Interviewer: A methionine sits among the strands of this site on bacterial ammonia monooxygenase, offering a flexible, nonpolar side chain to a 76-residue minibinder.

The target sequence is: MSKLLRIENNDGDTVGYMYFCPGCKSHHAPYIRPYKSPNGASWDFNGNEVKPTFSPSILTRVERSDGKLMVCHSFVTDGNIQYLDDCTHKLAGQTVPIPESD

The starting binder is: QLKFNKIINVKLSKTASVEFAINLQDREVHAFLRRGNRLRLLEIRKVPDIEKVYAMIEASIEKEYPGLIEYEKKQQ

The predicted pose of the binder on its target:
Amino acid sequence: MSKLLRIENNDGDTVGYMYFCPGCKSHHAPYIRPYKSPNGASWDFNGNEVKPTFSPSILTRVERSDGKLMVCHSFVTDGNIQYLDDCTHKLAGQTVPIPESD
Amino acid sequence: QLKFNKIINVKLSKTASVEFAINLQDREVHAFLRRGNRLRLLEIRKVPDIEKVYAMIEASIEKEYPGLIEYEKKQQ
Repeated sequence: MSKLLRIENNDGDTVGYMYFCPGCKSHHAPYIRPYKSPNGASWDFNGNEVKPTFSPSILTRVERSDGKLMVCHSFVTDGNIQYLDDCTHKLAGQTVPIPESD
Repeated sequence: QLKFNKIINVKLSKTASVEFAINLQDREVHAFLRRGNRLRLLEIRKVPDIEKVYAMIEASIEKEYPGLIEYEKKQQ
């Protein structure tokens, strides 16, 4: 049982992580410095895979086909997802643990 | 920010699978070799037509593991 899936490059380096976000019911994949995601983003990571902290916040913005803007904005600290008030989903303003996966 | 709306897992063995992580917003599929909680990025492919996502996944599996799709269908 773990909160994170570890993303590795071909040399075996850990380049990022993947976790499930219950707020938007999707997986987020922050890449960690000095590596960058395919779209160029990168986060600082506290080195703790059991109680992860990523910095800065994680923000996704998606414009739906009907023009509605969907926002998920959070801090991931000590293994918890702290949703900011600008989230458009039901967990806005709440803090929940990252779900463990099999 | 990288977000995957859907994950499709295809078993290769007891200990390994391929995960296809689908980013609908950017119309991309990221394919990972999965062992336990470890993911190794294999390929990123643009899929501009959402209805072709399954065909793209099958083509990627056949490219990396020829014949696997036919074998897996026979096991079901």

How do they meet?

Designer: Binder Phe4, Phe32 and Leu39 gather around that methionine, target Met18. The binder's first strand makes a backbone hydrogen bond to target His27, and its fourth pairs with target Arg6 and Glu8. All structures and binding outcomes here are computed, not measured.

Interviewer: Each mutant builds on the incumbent, our best binder so far. Is phenylalanine 4 to methionine with isoleucine 7 to valine better, worse or a tie?

Designer: Far worse, by prediction. On the binder's first strand, Met4 keeps the contact with target Met18 but trades target Ala29 for His27. The shorter binder Val7 only grazes that histidine. Either change could loosen the packing.

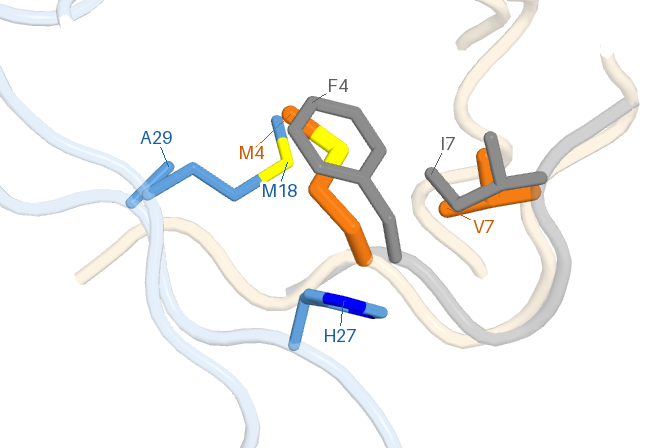
Phenylalanine 4 to methionine and isoleucine 7 to valine, old side chains gray and new orange, with target Met18, His27 and Ala29 in blue. These views use one predicted model apiece and draw its polar contacts as dashes; the discussion ignores those that don't recur across predictions.

Interviewer: Does asparagine 5 to arginine with leucine 39 to phenylalanine make the association less stable?

Designer: Yes, much less stable in the model. Binder Phe39 keeps the backbone pairing but loses target Ile7, as does binder Phe32, suggesting that the ring fits poorly. Binder Arg5 finds no lasting partner, though the asparagine hardly had one.

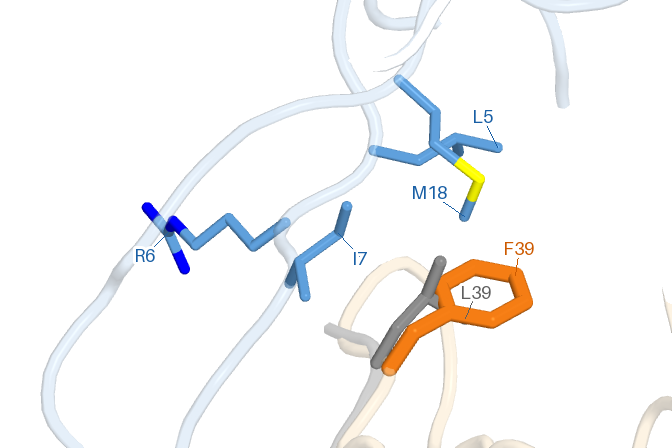
Leucine 39 to phenylalanine, with target Leu5, Arg6, Ile7 and Met18.

Interviewer: Can arginine 38 to aspartate with leucine 39 to glycine be regarded as beneficial?

Designer: No, it is predicted to be very detrimental, leaving no reliable binding position. Binder Arg38 normally forms a salt bridge with target Glu8, which aspartate would likely repel. Glycine has no side chain to cover target Leu5, Ile7 and Met18.

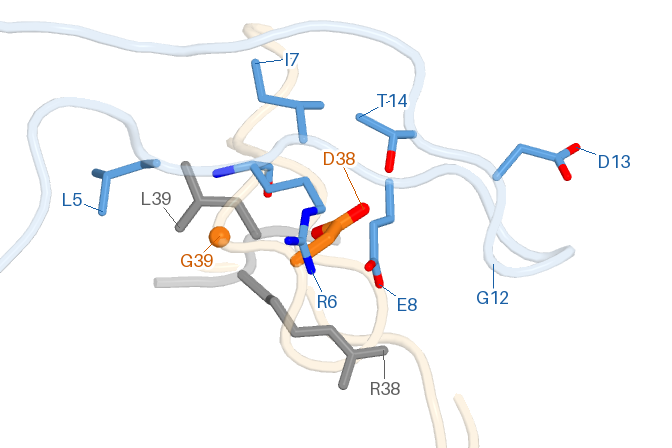
Leucine 39 to glycine and arginine 38 to aspartate, overlaid on the incumbent's pose near target Leu5 through Glu8.

Interviewer: Quick check on leucine 2 to phenylalanine, asparagine 5 to glutamate, phenylalanine 32 to aspartate and arginine 34 to methionine: gain, loss or wash?

Designer: A large predicted loss, with the binder's placement uncertain. In the incumbent, Leu2 rests on target Ala29, and third-strand Phe32 covers target Ile7 and Met18. A charge against that nonpolar pair is plausibly costly, but no edit is isolated.

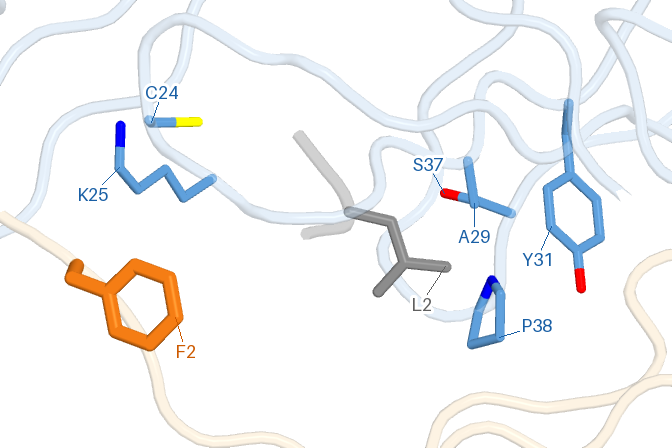
Leucine 2 to phenylalanine, overlaid on the incumbent's pose near target Ala29, Tyr31 and Ser37.

Interviewer: What happens to binding with glutamate 19 to methionine and proline 66 to serine?

Designer: It is predicted to improve, and both edits enter the incumbent. On the binder's second strand, Glu19 only brushes target Leu5, whereas Met19 lies against target Leu5 and Met18. A nonpolar chain probably suits that patch better. Binder Ser66, in the second helix, has no regular target contact but may contribute indirectly.

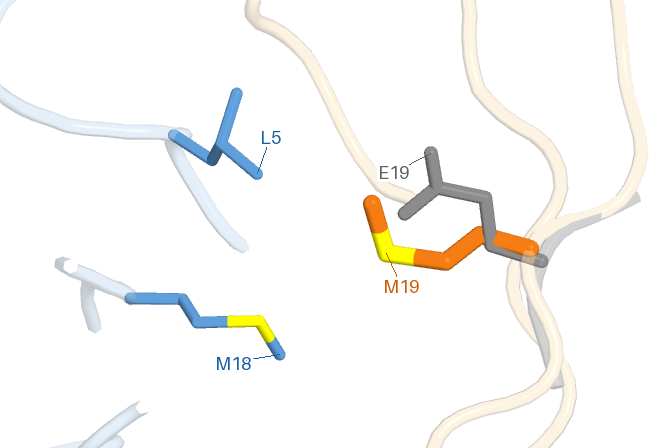
Glutamate 19 to methionine, with target Leu5 and Met18.

Interviewer: Does arginine 34 to methionine with arginine 40 to leucine weaken or strengthen the association?

Designer: Neither, by prediction, so the incumbent stays. Binder positions 34 and 19 both let go of target Leu5. At binder position 40, a hydrogen bond to target Asn10 gives way to packing against target Asn9 and Asn10, which may compensate.

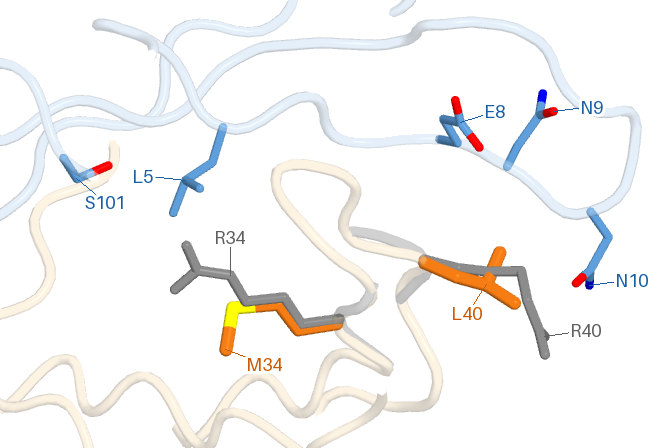
Arginine 40 to leucine and arginine 34 to methionine, with target Leu5, Asn9 and Asn10.

Interviewer: How would you tag phenylalanine 4 to glutamate with methionine 19 to tyrosine: better, worse or tie?

Designer: Worse in the model, and the binder shifts. Its Glu4 gives up the packing on target Met18 and Ala29 and the backbone bond to target His27. Binder Tyr19 keeps target Leu5 but also loses Met18. Uncovering that methionine may explain the decline.

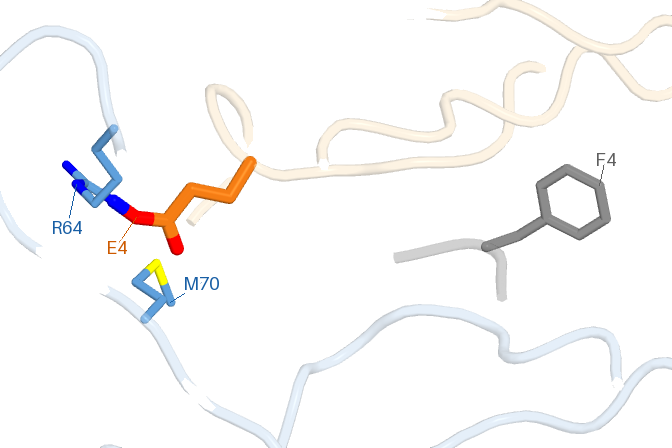
Phenylalanine 4 to glutamate, with the old binder overlaid on the new pose near target Arg64 and Met70.

Interviewer: Does glutamine 1 to arginine with leucine 39 to serine destabilize the association?

Designer: Yes, severely, according to the prediction, which settles on no dependable arrangement. Binder Gln1 ordinarily touches target Trp43 and Ile58, where a charge may fit badly. Serine is probably too small and polar to replace leucine against target Leu5, Ile7 and Met18.

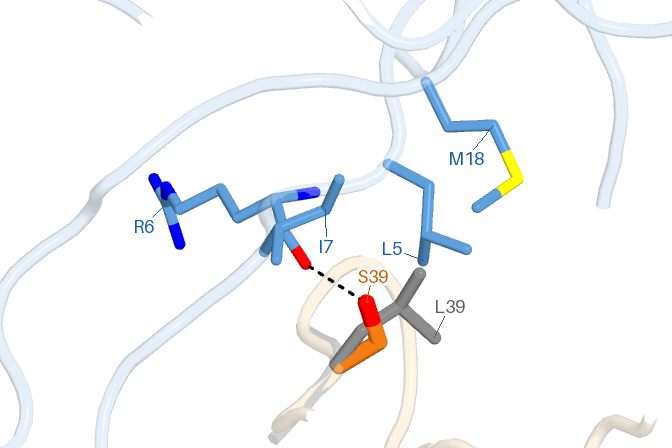
Leucine 39 to serine, with target Leu5, Arg6, Ile7 and Met18.

Interviewer: Is it beneficial to combine lysine 3 to isoleucine, asparagine 5 to aspartate, lysine 11 to proline and asparagine 23 to serine?

Designer: No, it is predicted to be inconsequential, and none is kept. Binder Ile3 retains target Thr60 and exchanges target Cys24 and Ser26 for His28. Binder Asp5 gains a salt bridge to target Arg64, while the other two positions stay out of contact. A new charge pair need not improve the whole.

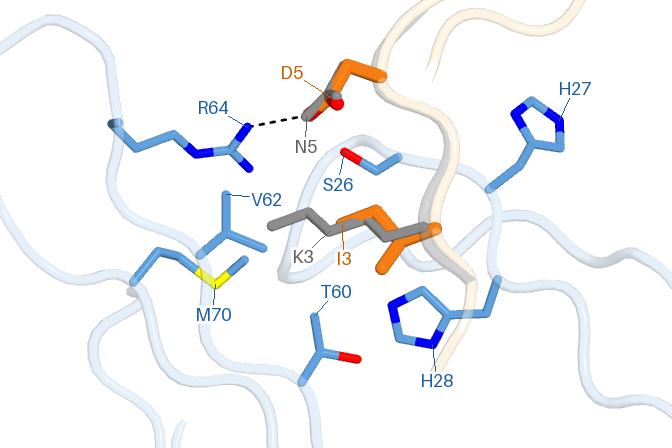
Lysine 3 to isoleucine and asparagine 5 to aspartate, with target Ser26, His28, Thr60 and Arg64.

Interviewer: Gain, loss or wash for isoleucine 7 to glutamine with aspartate 26 to leucine?

Designer: A computed loss. Binder Gln7 still lies against target His27 and adds a hydrogen bond, while the binder's loop residue Leu26 merely skims target Asn39. However, binder Leu2 stops packing against target Ala29, and binder Met19 leaves target Leu5. Those losses may outweigh the new bond.

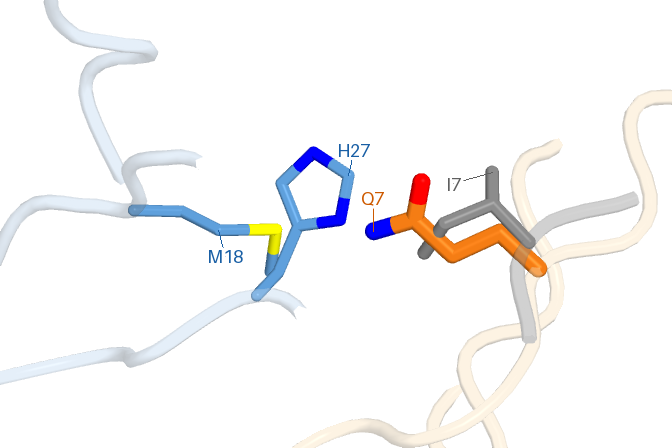
Isoleucine 7 to glutamine, with target Met18 and His27.

Interviewer: What happens if we go with asparagine 5 to aspartate, glycine 36 to glutamine, leucine 39 to tyrosine and isoleucine 44 to tyrosine?

Designer: Predicted binding gets much weaker, with no trustworthy placement. In the incumbent, Gly36 sits in a loop grazing target Leu5, and Ile44 rests on target Pro38, so added bulk could disturb either. I also suspect binder Tyr39, given how the mutant with phenylalanine there fares.

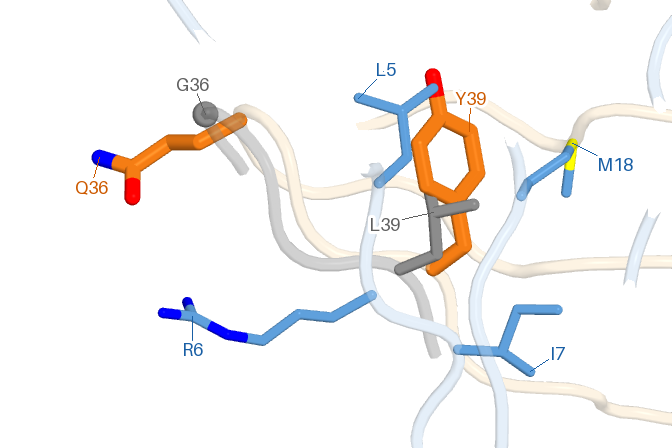
Leucine 39 to tyrosine and glycine 36 to glutamine, with target Leu5, Arg6, Ile7 and Met18.

Interviewer: Do asparagine 5 to tyrosine, isoleucine 7 to leucine, arginine 38 to isoleucine and leucine 39 to valine weaken or strengthen the association?

Designer: Neither, in the model, so the incumbent stands. Binder Val39 loses target Leu5 and Met18 but preserves the backbone pairing and contact with target Ile7. Binder Ile38 gives up the salt bridge, but packs against target Arg6 and Glu8 and removes a positive charge beside that arginine. Binder Leu7 keeps target His27, and binder Tyr5 stays peripheral. Branched aliphatic chains appear tolerated here.

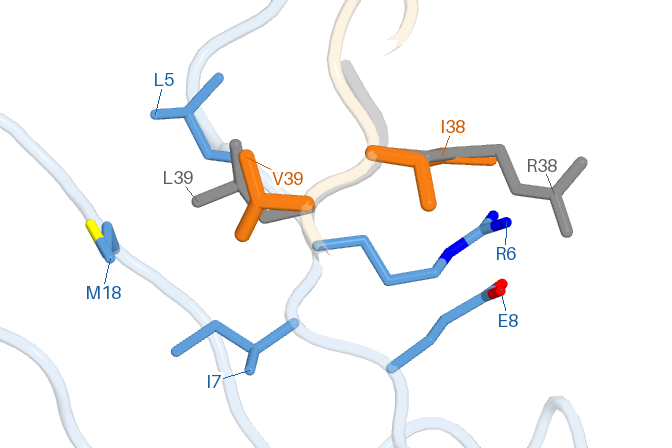
Leucine 39 to valine and arginine 38 to isoleucine, with target Leu5 through Glu8 and Met18.

Interviewer: Better, worse or tie for phenylalanine 32 to leucine with arginine 34 to glutamate?

Designer: Far worse, as modelled. Binder Leu32 scarcely reaches target Ile7 and Met18, and binder positions 34 and 19 lose their packing against target Leu5. The mutant with methionine at 34 loses those same Leu5 contacts and ties, which points toward the missing ring, although the charge reversal could also matter.

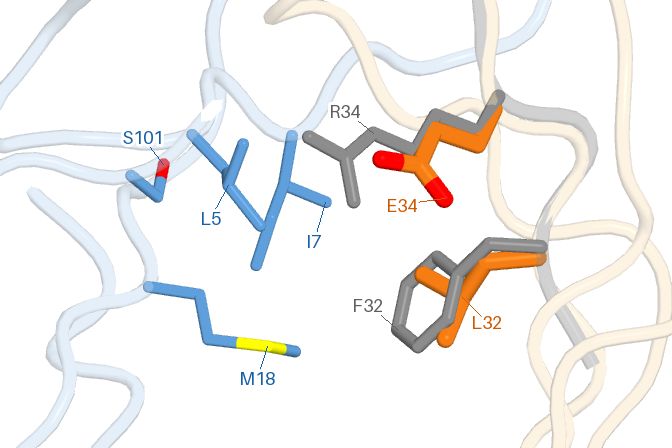
Phenylalanine 32 to leucine and arginine 34 to glutamate, with target Leu5, Ile7 and Met18.

Interviewer: Do lysine 3 to isoleucine, glutamate 28 to glutamine, valine 47 to tyrosine and isoleucine 57 to proline make the association less stable?

Designer: No, it is predicted to become far more stable, and all four join the incumbent. Binder Ile3 keeps target Cys24, Ser26 and Thr60 while adding His28. Elsewhere, binder Gln25 gains a hydrogen bond to the backbone of target Arg61, and binder Asp26 gains one to target Asn39. The other three edited residues make no sustained target contact, and Ile3 also appears in a tied mutant, so contacts don't fully explain the gain.

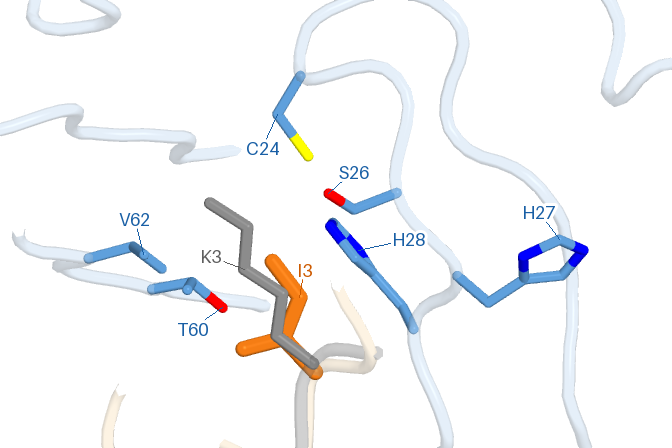
Lysine 3 to isoleucine, with target Cys24, Ser26, His28 and Thr60.

Interviewer: Can glutamine 25 to tyrosine with asparagine 37 to tyrosine be called beneficial?

Designer: No, the modelled effect is strongly detrimental, and no convincing complex emerges. Both original loop residues hydrogen-bond to target backbone: binder Gln25 to Arg61, and binder Asn37, through its own backbone, to Arg6. Bulky rings may disrupt those close approaches.

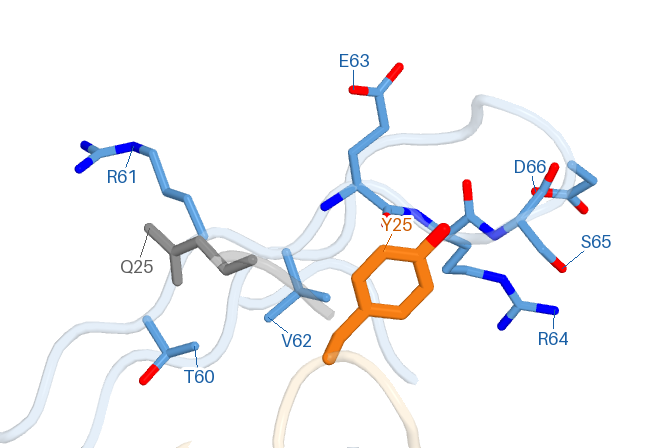
Glutamine 25 to tyrosine, overlaid on the incumbent's pose near target Thr60 through Asp66.

Interviewer: Quick check on leucine 2 to alanine, phenylalanine 4 to leucine, methionine 19 to glutamine and arginine 40 to leucine: gain, loss or wash?

Designer: A predicted loss. Binder Ala2 moves to target His28 and Ile58, and binder Leu4 to target Cys24 and Ser26, abandoning the backbone bonds to target Ala29 and His27. Binder Gln19 only brushes target Leu5 and Met18, and binder Leu40 again swaps a hydrogen bond for packing. Smaller side chains may let the first strand slip.

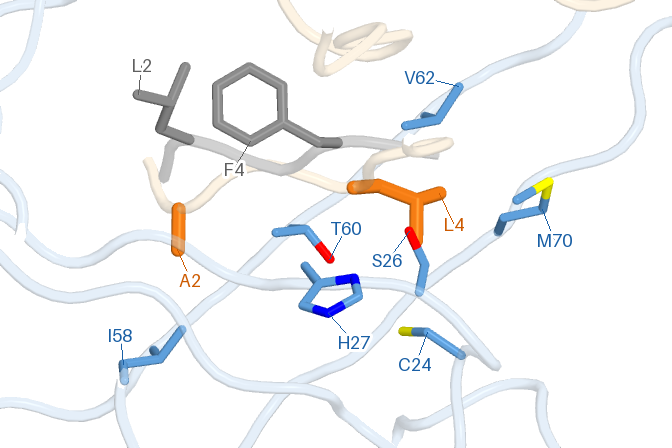
Leucine 2 to alanine and phenylalanine 4 to leucine, with target Cys24, Ser26, His27 and Ile58.

Interviewer: Which design comes out best overall?

Designer: The incumbent carrying Ile3, Met19, Gln28, Tyr47, Pro57 and Ser66, which is predicted to bind far better than the start.

Its sequence is: QLIFNKIINVKLSKTASVMFAINLQDRQVHAFLRRGNRLRLLEIRKYPDIEKVYAMPEASIEKEYSGLIEYEKKQQ

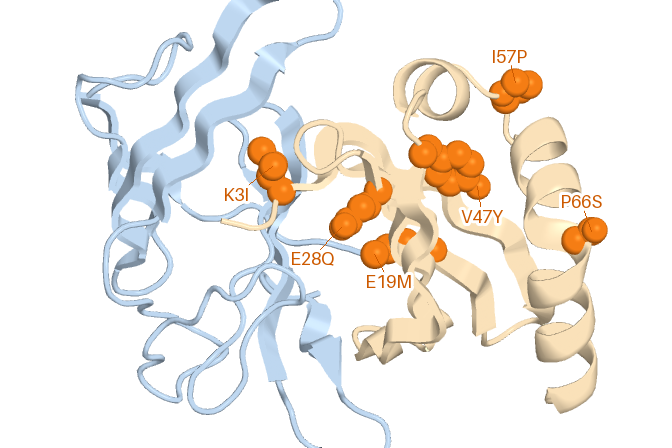
The final complex, target pale blue and binder pale orange, with side chains that differ from the start as orange spheres.

Interviewer: What does this target want from a binder?

Designer: The predictions favor nonpolar cover over target Leu5, Ile7 and Met18: phenylalanine at binder positions 4 and 32, methionine at 19, and leucine, or perhaps valine, at 39. They favor keeping the backbone bonds from binder positions 2, 4, 37 and 39, with isoleucine or leucine at 7 against target His27. The best design also has Ile3 reaching target His28, and polar residues at 25 and 26 for hydrogen bonding.

Because every mutant combines edits, these preferences are inferences. They argue against shrinking or charging binder positions 4 and 32, putting glycine, serine or an aromatic ring at 39, and placing tyrosines together at 25 and 37.